# Design review: a minibinder for a Bacillales SDR oxidoreductase

The starting design is a 63-residue minibinder that lays a strand and a helix against an SDR family NAD(P)-dependent oxidoreductase from Bacillales. All structures and binding outcomes here are model predictions, and experiments might show something different.

Target sequence: MSLKGKRVVVLGGTSGIGIAAAKAFIDESAQVIIASRSASKLSDAKVKLGGNVEGYEIDFRSEEKVADFFKKVGKFDHLVVTAGEGAMGHFSELP

Starting design: GKKIRVERRRLSDNEVEFSPIRDGEKMEPVEPPVTVTFPDDKDKEERDKVIDILSEVIAEMYN

The binder's third strand pairs with a target strand, with backbone hydrogen bonds from Thr35 and Thr37 to the target's Val81 and Leu79. Along the binder's helix, Val50, Ile53, Leu54, Val57 and Ile58 cover a nonpolar surface that includes the target's Ile17, Ala20, Ala21 and Phe25. Binder residues Glu46 and Lys49 add salt bridges to the target's Lys6 and Glu28.

Each candidate mutates the running best, initially this design. Residues belong to the binder unless identified as the target's.

## The pairing strand and nearby residues

The first candidate has aspartate in place of Glu15, which has no steady target contact, and arginine in place of Phe38, which rests against the target's His78. Predicted affinity is about the same, so the starting design stays. Arg38 also lies against that histidine, while Lys42 loses its salt bridge to the target's Asp77. An aromatic ring seems dispensable at position 38.

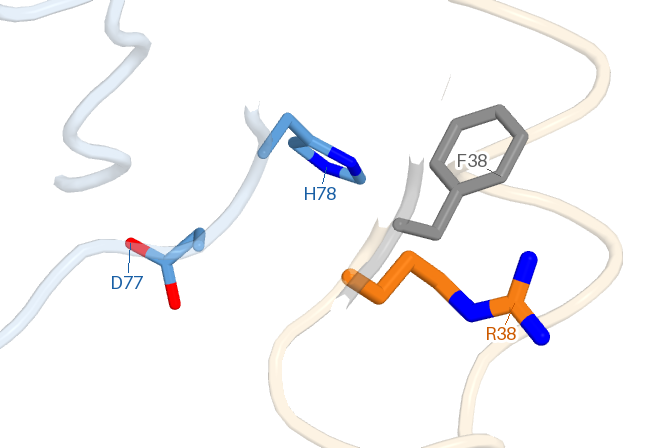
Arginine in place of Phe38 near the target's Asp77 and His78, with the old side chain gray, the new one orange and target residues blue. In every panel, a dashed line is a polar contact in that particular model; a bond that most other predictions lack is treated as absent in the text.

Next come lysine in place of Pro39, a loop residue touching the target's Phe76 and Asp77, and lysine in place of Arg47, off the interface. Predicted binding is stronger, and this becomes the running best. Lys39 keeps both contacts and adds a backbone hydrogen bond to the target's Asp77, although Lys42 loses its salt bridge. Unlike proline, lysine has a backbone NH, which may extend the strand pairing, but neither mutation is tested alone.

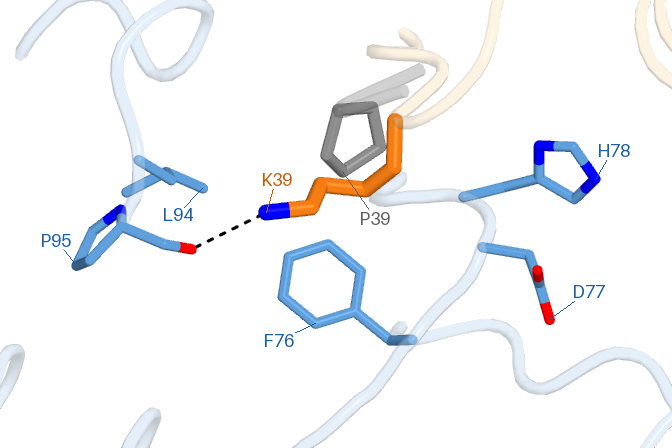
Lysine in place of Pro39, with the target's Phe76, Asp77 and His78.

On the helix, a candidate puts asparagine in place of Glu45, leucine in place of Glu46 and leucine in place of Tyr62. Glu45 touches the target's Met1, Glu46 bonds to its Lys6 and His78, and Tyr62 meets its Ile17. Predicted binding is essentially unchanged, and none is kept. Asn45 and Leu62 make no steady contact, while Leu46 leans on the target's Leu3 and Lys6. New packing may offset the lost polar bonds.

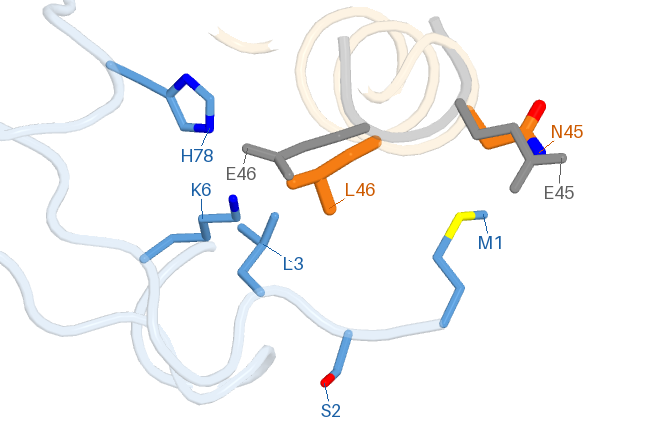
Leucine in place of Glu46 and asparagine in place of Glu45, near the target's Met1, Leu3, Lys6 and His78.

Glycine in place of Lys26 alters a loop residue with no steady target contact. Predicted affinity holds level, and the running best stays. The glycine makes no contact either, which probably explains the result.

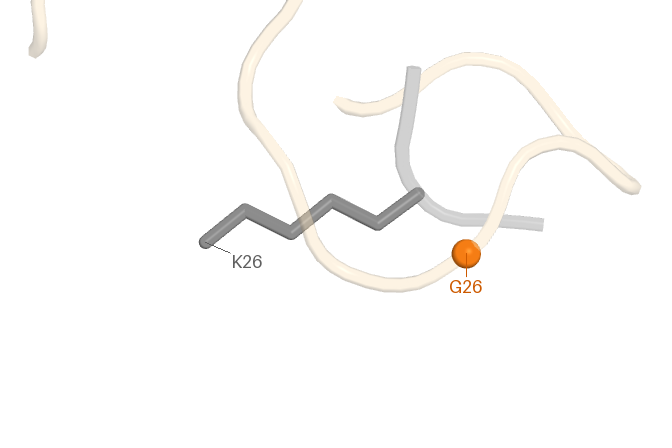
Glycine in place of Lys26, with no target residue close enough to draw.

Serine in place of Phe38 removes the ring lying against the target's His78. This is favored by the calculation and carried forward. Ser38 hydrogen-bonds to the histidine, and Thr35 settles against the target's Val81, although Val34 and Val36 lose some packing. A small hydroxyl group appears to suit this polar spot better than phenylalanine or arginine, which merely lean on it.

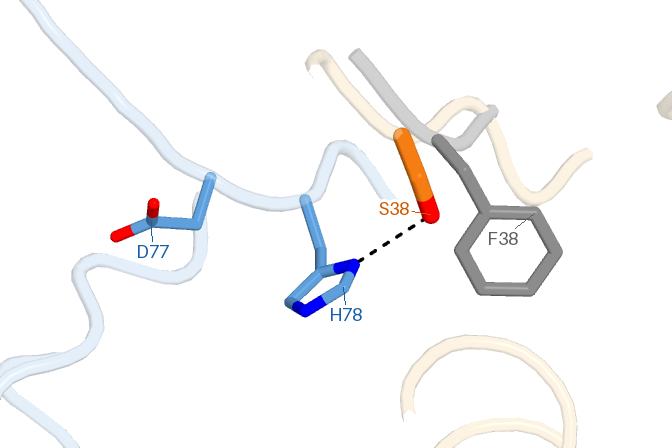
Serine in place of Phe38, beside the target's Asp77 and His78.

## The helix face and the strand beside it

One candidate combines glutamate in place of Ile53, aspartate in place of Leu54 and phenylalanine in place of Met61. Ile53 touches the target's Phe25 and Glu28, Leu54 its Phe25 and Val80, and Met61 its Gly16 and Ile17. Predicted affinity is far lower, and the candidate is dropped. The binder cannot be placed reliably, so its contacts are unknown. Burying carboxylates against a nonpolar surface is a plausible cause, though the phenylalanine may contribute.

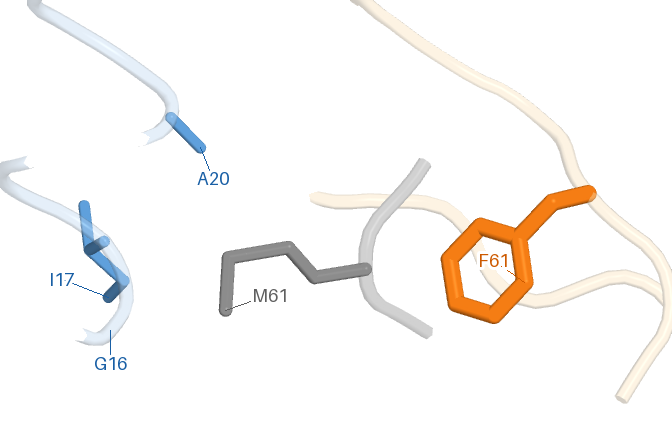
Phenylalanine in place of Met61, laid onto the earlier design's pose beside the target's Gly16, Ile17 and Ala20.

The strand then takes proline in place of Thr35, alanine in place of Thr37 and phenylalanine in place of Ser38. The old residues hydrogen-bond to the target's Val81, Leu79 and His78, respectively. The set is strongly disfavored by the calculation and discarded. Backbone pairing persists and Pro35 reaches the target's Phe91, but the bond from position 38 is gone. That loss may add to the cost of proline, which generally fits strands poorly.

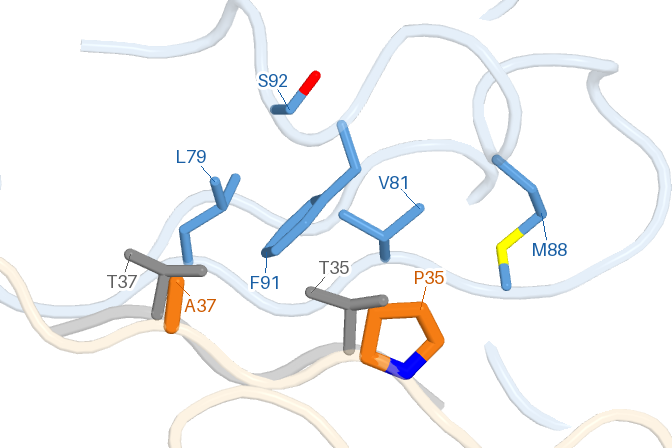
Proline in place of Thr35 and alanine in place of Thr37, with the target's Leu79, Val81 and Phe91.

Another candidate has asparagine in place of Val34, leucine in place of Thr37 and asparagine in place of Ile53. Val34 only grazes the target's strand, Thr37 pairs with its Leu79, and Ile53 covers its Phe25 and Glu28. Predicted binding is much weaker, so the running best stands. Asn34 remains peripheral, Leu37 gains nonpolar contacts, and Asn53 keeps only the target's Phe25. A polar amide on that ring may be costly, as may asparagine's low strand preference at position 34.

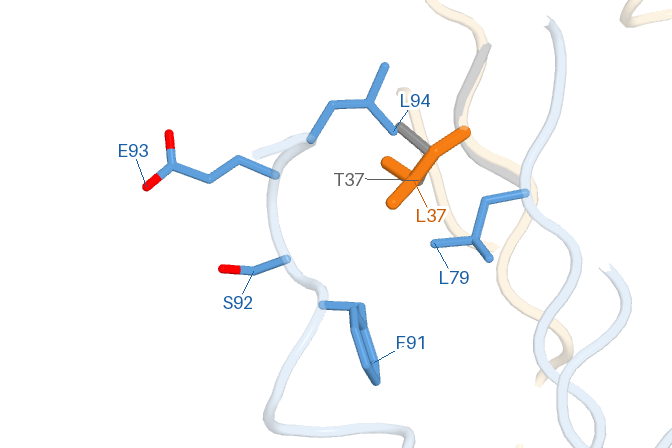
Leucine in place of Thr37, with the target's Leu79, Phe91 and Leu94.

Valine in place of Ile4 and isoleucine in place of Glu15, both at positions without steady contact, accompany isoleucine in place of Met61, which touches the target's Gly16 and Ile17. Together they are predicted to strengthen binding, and all are kept. Ile61 touches only the target's Ile17, and the other two make no steady contact at this stage. The contacts do not explain the gain.

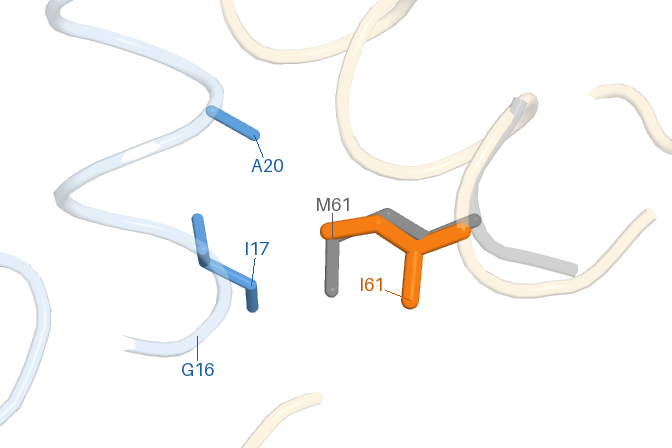
Isoleucine in place of Met61, near the target's Gly16, Ile17 and Ala20.

## Around the target's His78

Glycine in place of Lys26, away from the target, now comes with phenylalanine in place of Ser38, a hydrogen-bond partner of the target's His78. Predicted affinity is lower, and neither is kept. Phe38 restores packing by Val34 and Val36 but cannot form serine's bond. Since the glycine alone made little difference earlier, phenylalanine is the likelier cause.

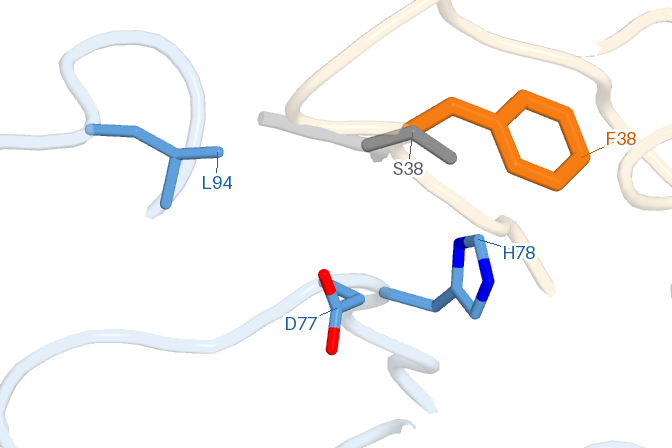
Phenylalanine in place of Ser38, with the target's Asp77, His78 and Leu94.

A related candidate pairs glycine in place of Met27, another loop residue off the interface, with phenylalanine in place of Ser38, bonded to the target's His78. This is predicted to weaken binding and is set aside. The contacts shift just as before, supporting the inference that serine's bond is worth more than the recovered packing.

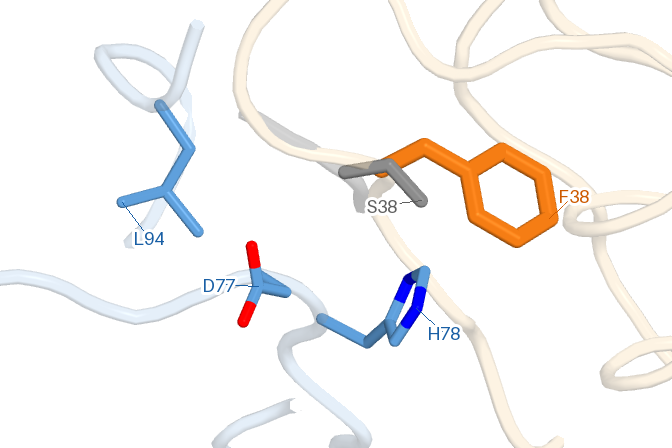
The target's Asp77, His78 and Leu94 around phenylalanine in place of Ser38.

Glutamine in place of Glu46 neutralizes a helix residue that forms a salt bridge with the target's Lys6 and a hydrogen bond with its His78. The calculation shows no clear preference, so glutamate stays. Gln46 loses both bonds but still touches that lysine and hydrogen-bonds to the backbone of the target's Ser2. As with leucine here, the charge seems replaceable.

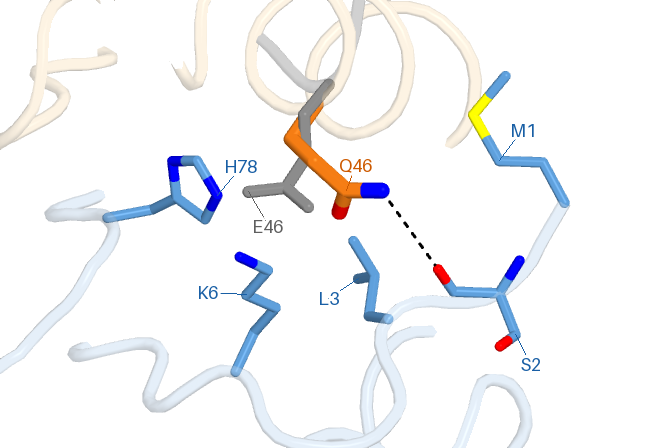
Glutamine in place of Glu46, near the target's Ser2, Lys6 and His78.

## The strand and the target's Phe91 to Pro95 segment

Valine in place of Thr37 changes a residue that pairs with the target's Leu79 and touches its Leu94. Predicted binding is about equal, and threonine is retained. Val37 preserves the backbone bond and meets the target's Ser92. Both side chains are beta-branched and suit strands, which may make them interchangeable here.

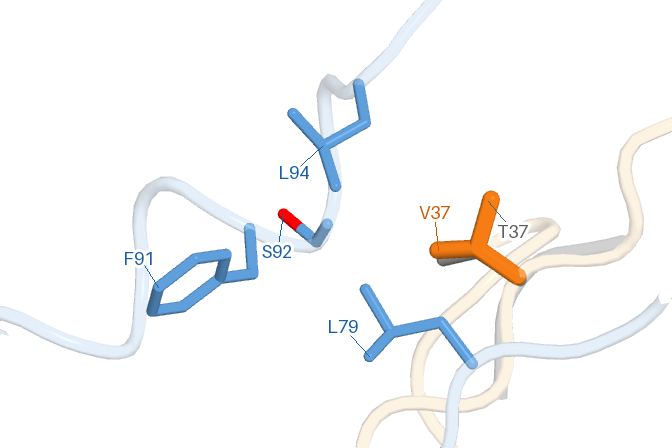
Valine in place of Thr37, with the target's Leu79, Ser92 and Leu94.

The next mutations are asparagine in place of Asp23, lysine in place of Thr35 and serine in place of Asp43. Both aspartates sit in loops without steady contact, while Thr35 pairs with and rests on the target's Val81. Predicted affinity is higher, giving a new running best. Lys35 keeps those contacts, lies along the target's Phe91 and hydrogen-bonds to the backbone of its Phe91, Leu94 and Pro95. Thr37 also gains a bond to that proline. Lysine's reach and terminal amine plausibly secure this segment, though removing the aspartates may also matter.

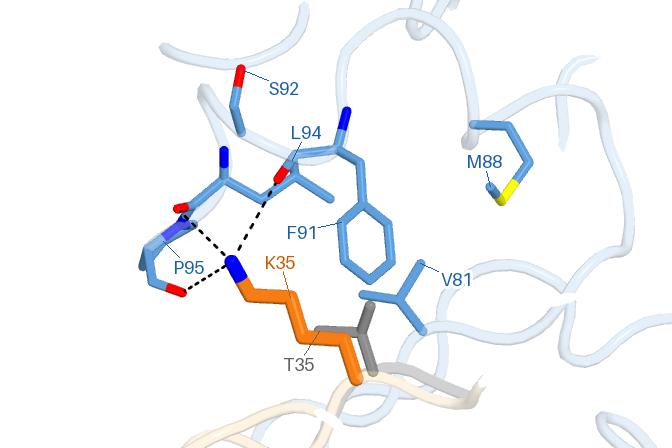
Lysine in place of Thr35, with the target's Val81, Phe91, Leu94 and Pro95.

## The nonpolar surface and its flanking loops

Alanine in place of Pro32 and valine in place of Ile53 shrink two side chains, the first touching the target's Ala83 and Met88, the second its Phe25 and Glu28. The pair is predicted to weaken binding greatly and is dropped. Ala32 retains only the target's Met88, while Val53 meets its Ala24 and Phe25. A looser loop, thinner helix packing or both could be responsible.

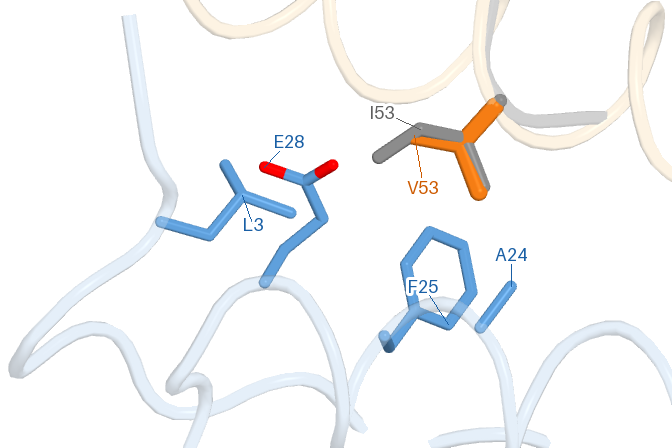
Valine in place of Ile53, near the target's Ala24, Phe25 and Glu28.

Another combination is lysine in place of Ser38, glutamine in place of Glu46 and tryptophan in place of Val57. Ser38 and Glu46 bond to the target's His78, Glu46 also to its Lys6, and Val57 sits on its Ala20 and Ala21. Predicted binding is far weaker, leaving the running best unchanged. No dependable bound arrangement emerges. Glutamine was tolerated alone, so suspicion falls on tryptophan crowding the alanines and on the loss of serine.

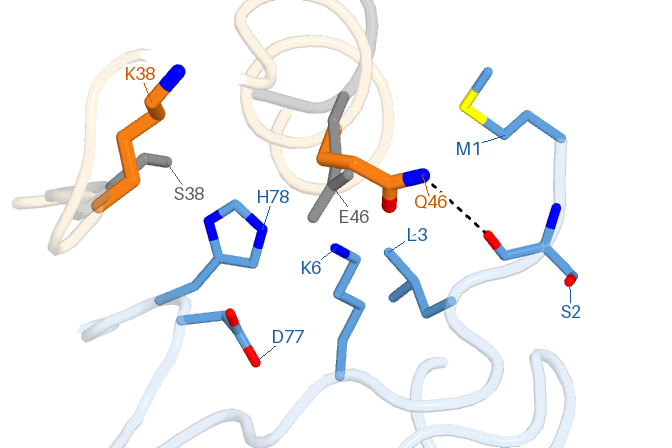
Glutamine in place of Glu46 and lysine in place of Ser38, with the target's Lys6, Asp77 and His78.

Tryptophan in place of Pro32 comes with isoleucine in place of Thr37 and methionine in place of Ser43. Pro32 touches the target's Ala83 and Met88, Thr37 bonds to its Leu79 and Pro95, and Ser43 has no steady partner. The candidate is heavily disfavored by the calculation and is not kept. Trp32 trades the target's Met88 for its Ala87, and Met43 makes no contact. Ile37 gains packing but loses the target's Pro95, and Lys35 loses its bond to the target's Leu94. Disturbing these bonds or replacing Pro32 may account for the drop.

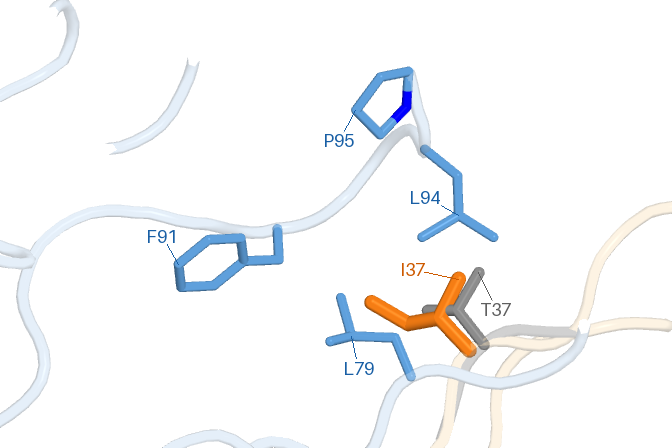
Isoleucine in place of Thr37, with the target's Leu79, Phe91, Leu94 and Pro95.

A further candidate has tyrosine in place of Val36, histidine in place of Lys42 and glutamate in place of Val50. Val36 brushes the target's Leu79, Lys42 forms a salt bridge with its Asp77, and Val50 contacts its Phe25 and His78. Predicted affinity is much lower, and the mutations are discarded. Tyr36 and His42 hydrogen-bond to the target's His78 and Asp77, respectively, while Glu50 lies against its Leu3, Phe25 and His78. Burying that charge, along with losing the salt bridge, may outweigh the new bonds.

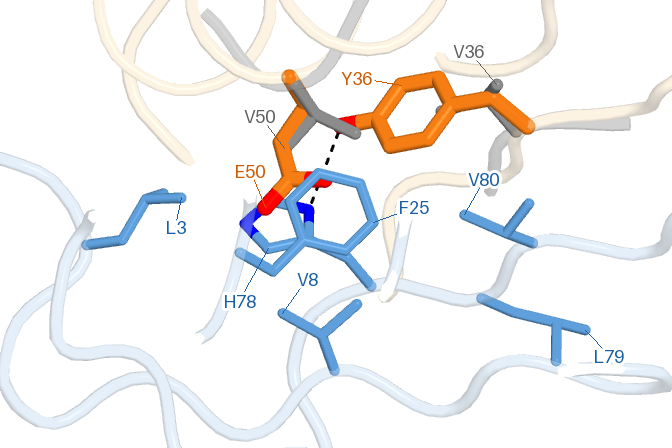
Glutamate in place of Val50 and tyrosine in place of Val36, near the target's Leu3, Phe25, His78 and Leu79.

## The whole interface

The best design overall is the candidate that introduces Lys35, and its predicted binding is far stronger than the starting design's. Its mutations are Val4, Ile15, Asn23, Lys35, Ser38, Lys39, Ser43, Lys47 and Ile61. In its confidently modelled interface, Ile15 also reaches the target's Phe91.

Final design: GKKVRVERRRLSDNIVEFSPIRNGEKMEPVEPPVKVTSKDDKSKEEKDKVIDILSEVIAEIYN

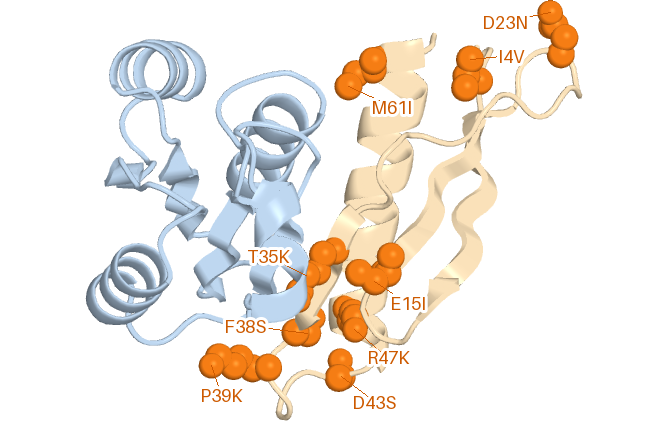
The final complex, with the target pale blue, the binder pale orange and side chains that differ from the start as orange spheres.

The predictions favor a binder strand paired with the target's Leu79 and Val81, with a small hydrogen-bonding side chain at position 38 facing the target's His78. Serine there is the only gain isolated by a single mutation. Combined mutations suggest a long hydrogen-bond donor at 35 and a free backbone NH at 39. Position 37 accepts threonine or valine, although valine is untested alongside Lys35.

On the helix, the predictions favor medium-sized nonpolar side chains at 50, 53, 54, 57, 58 and 61, covering the target from Phe25 to Ile17, while position 46 can do without its charge. They argue against polar or charged residues at 50, 53 and 54, great bulk at 57, proline within the pairing strand, and replacing Pro32. Each of those warnings rests on combined mutations, so the individual costs remain uncertain.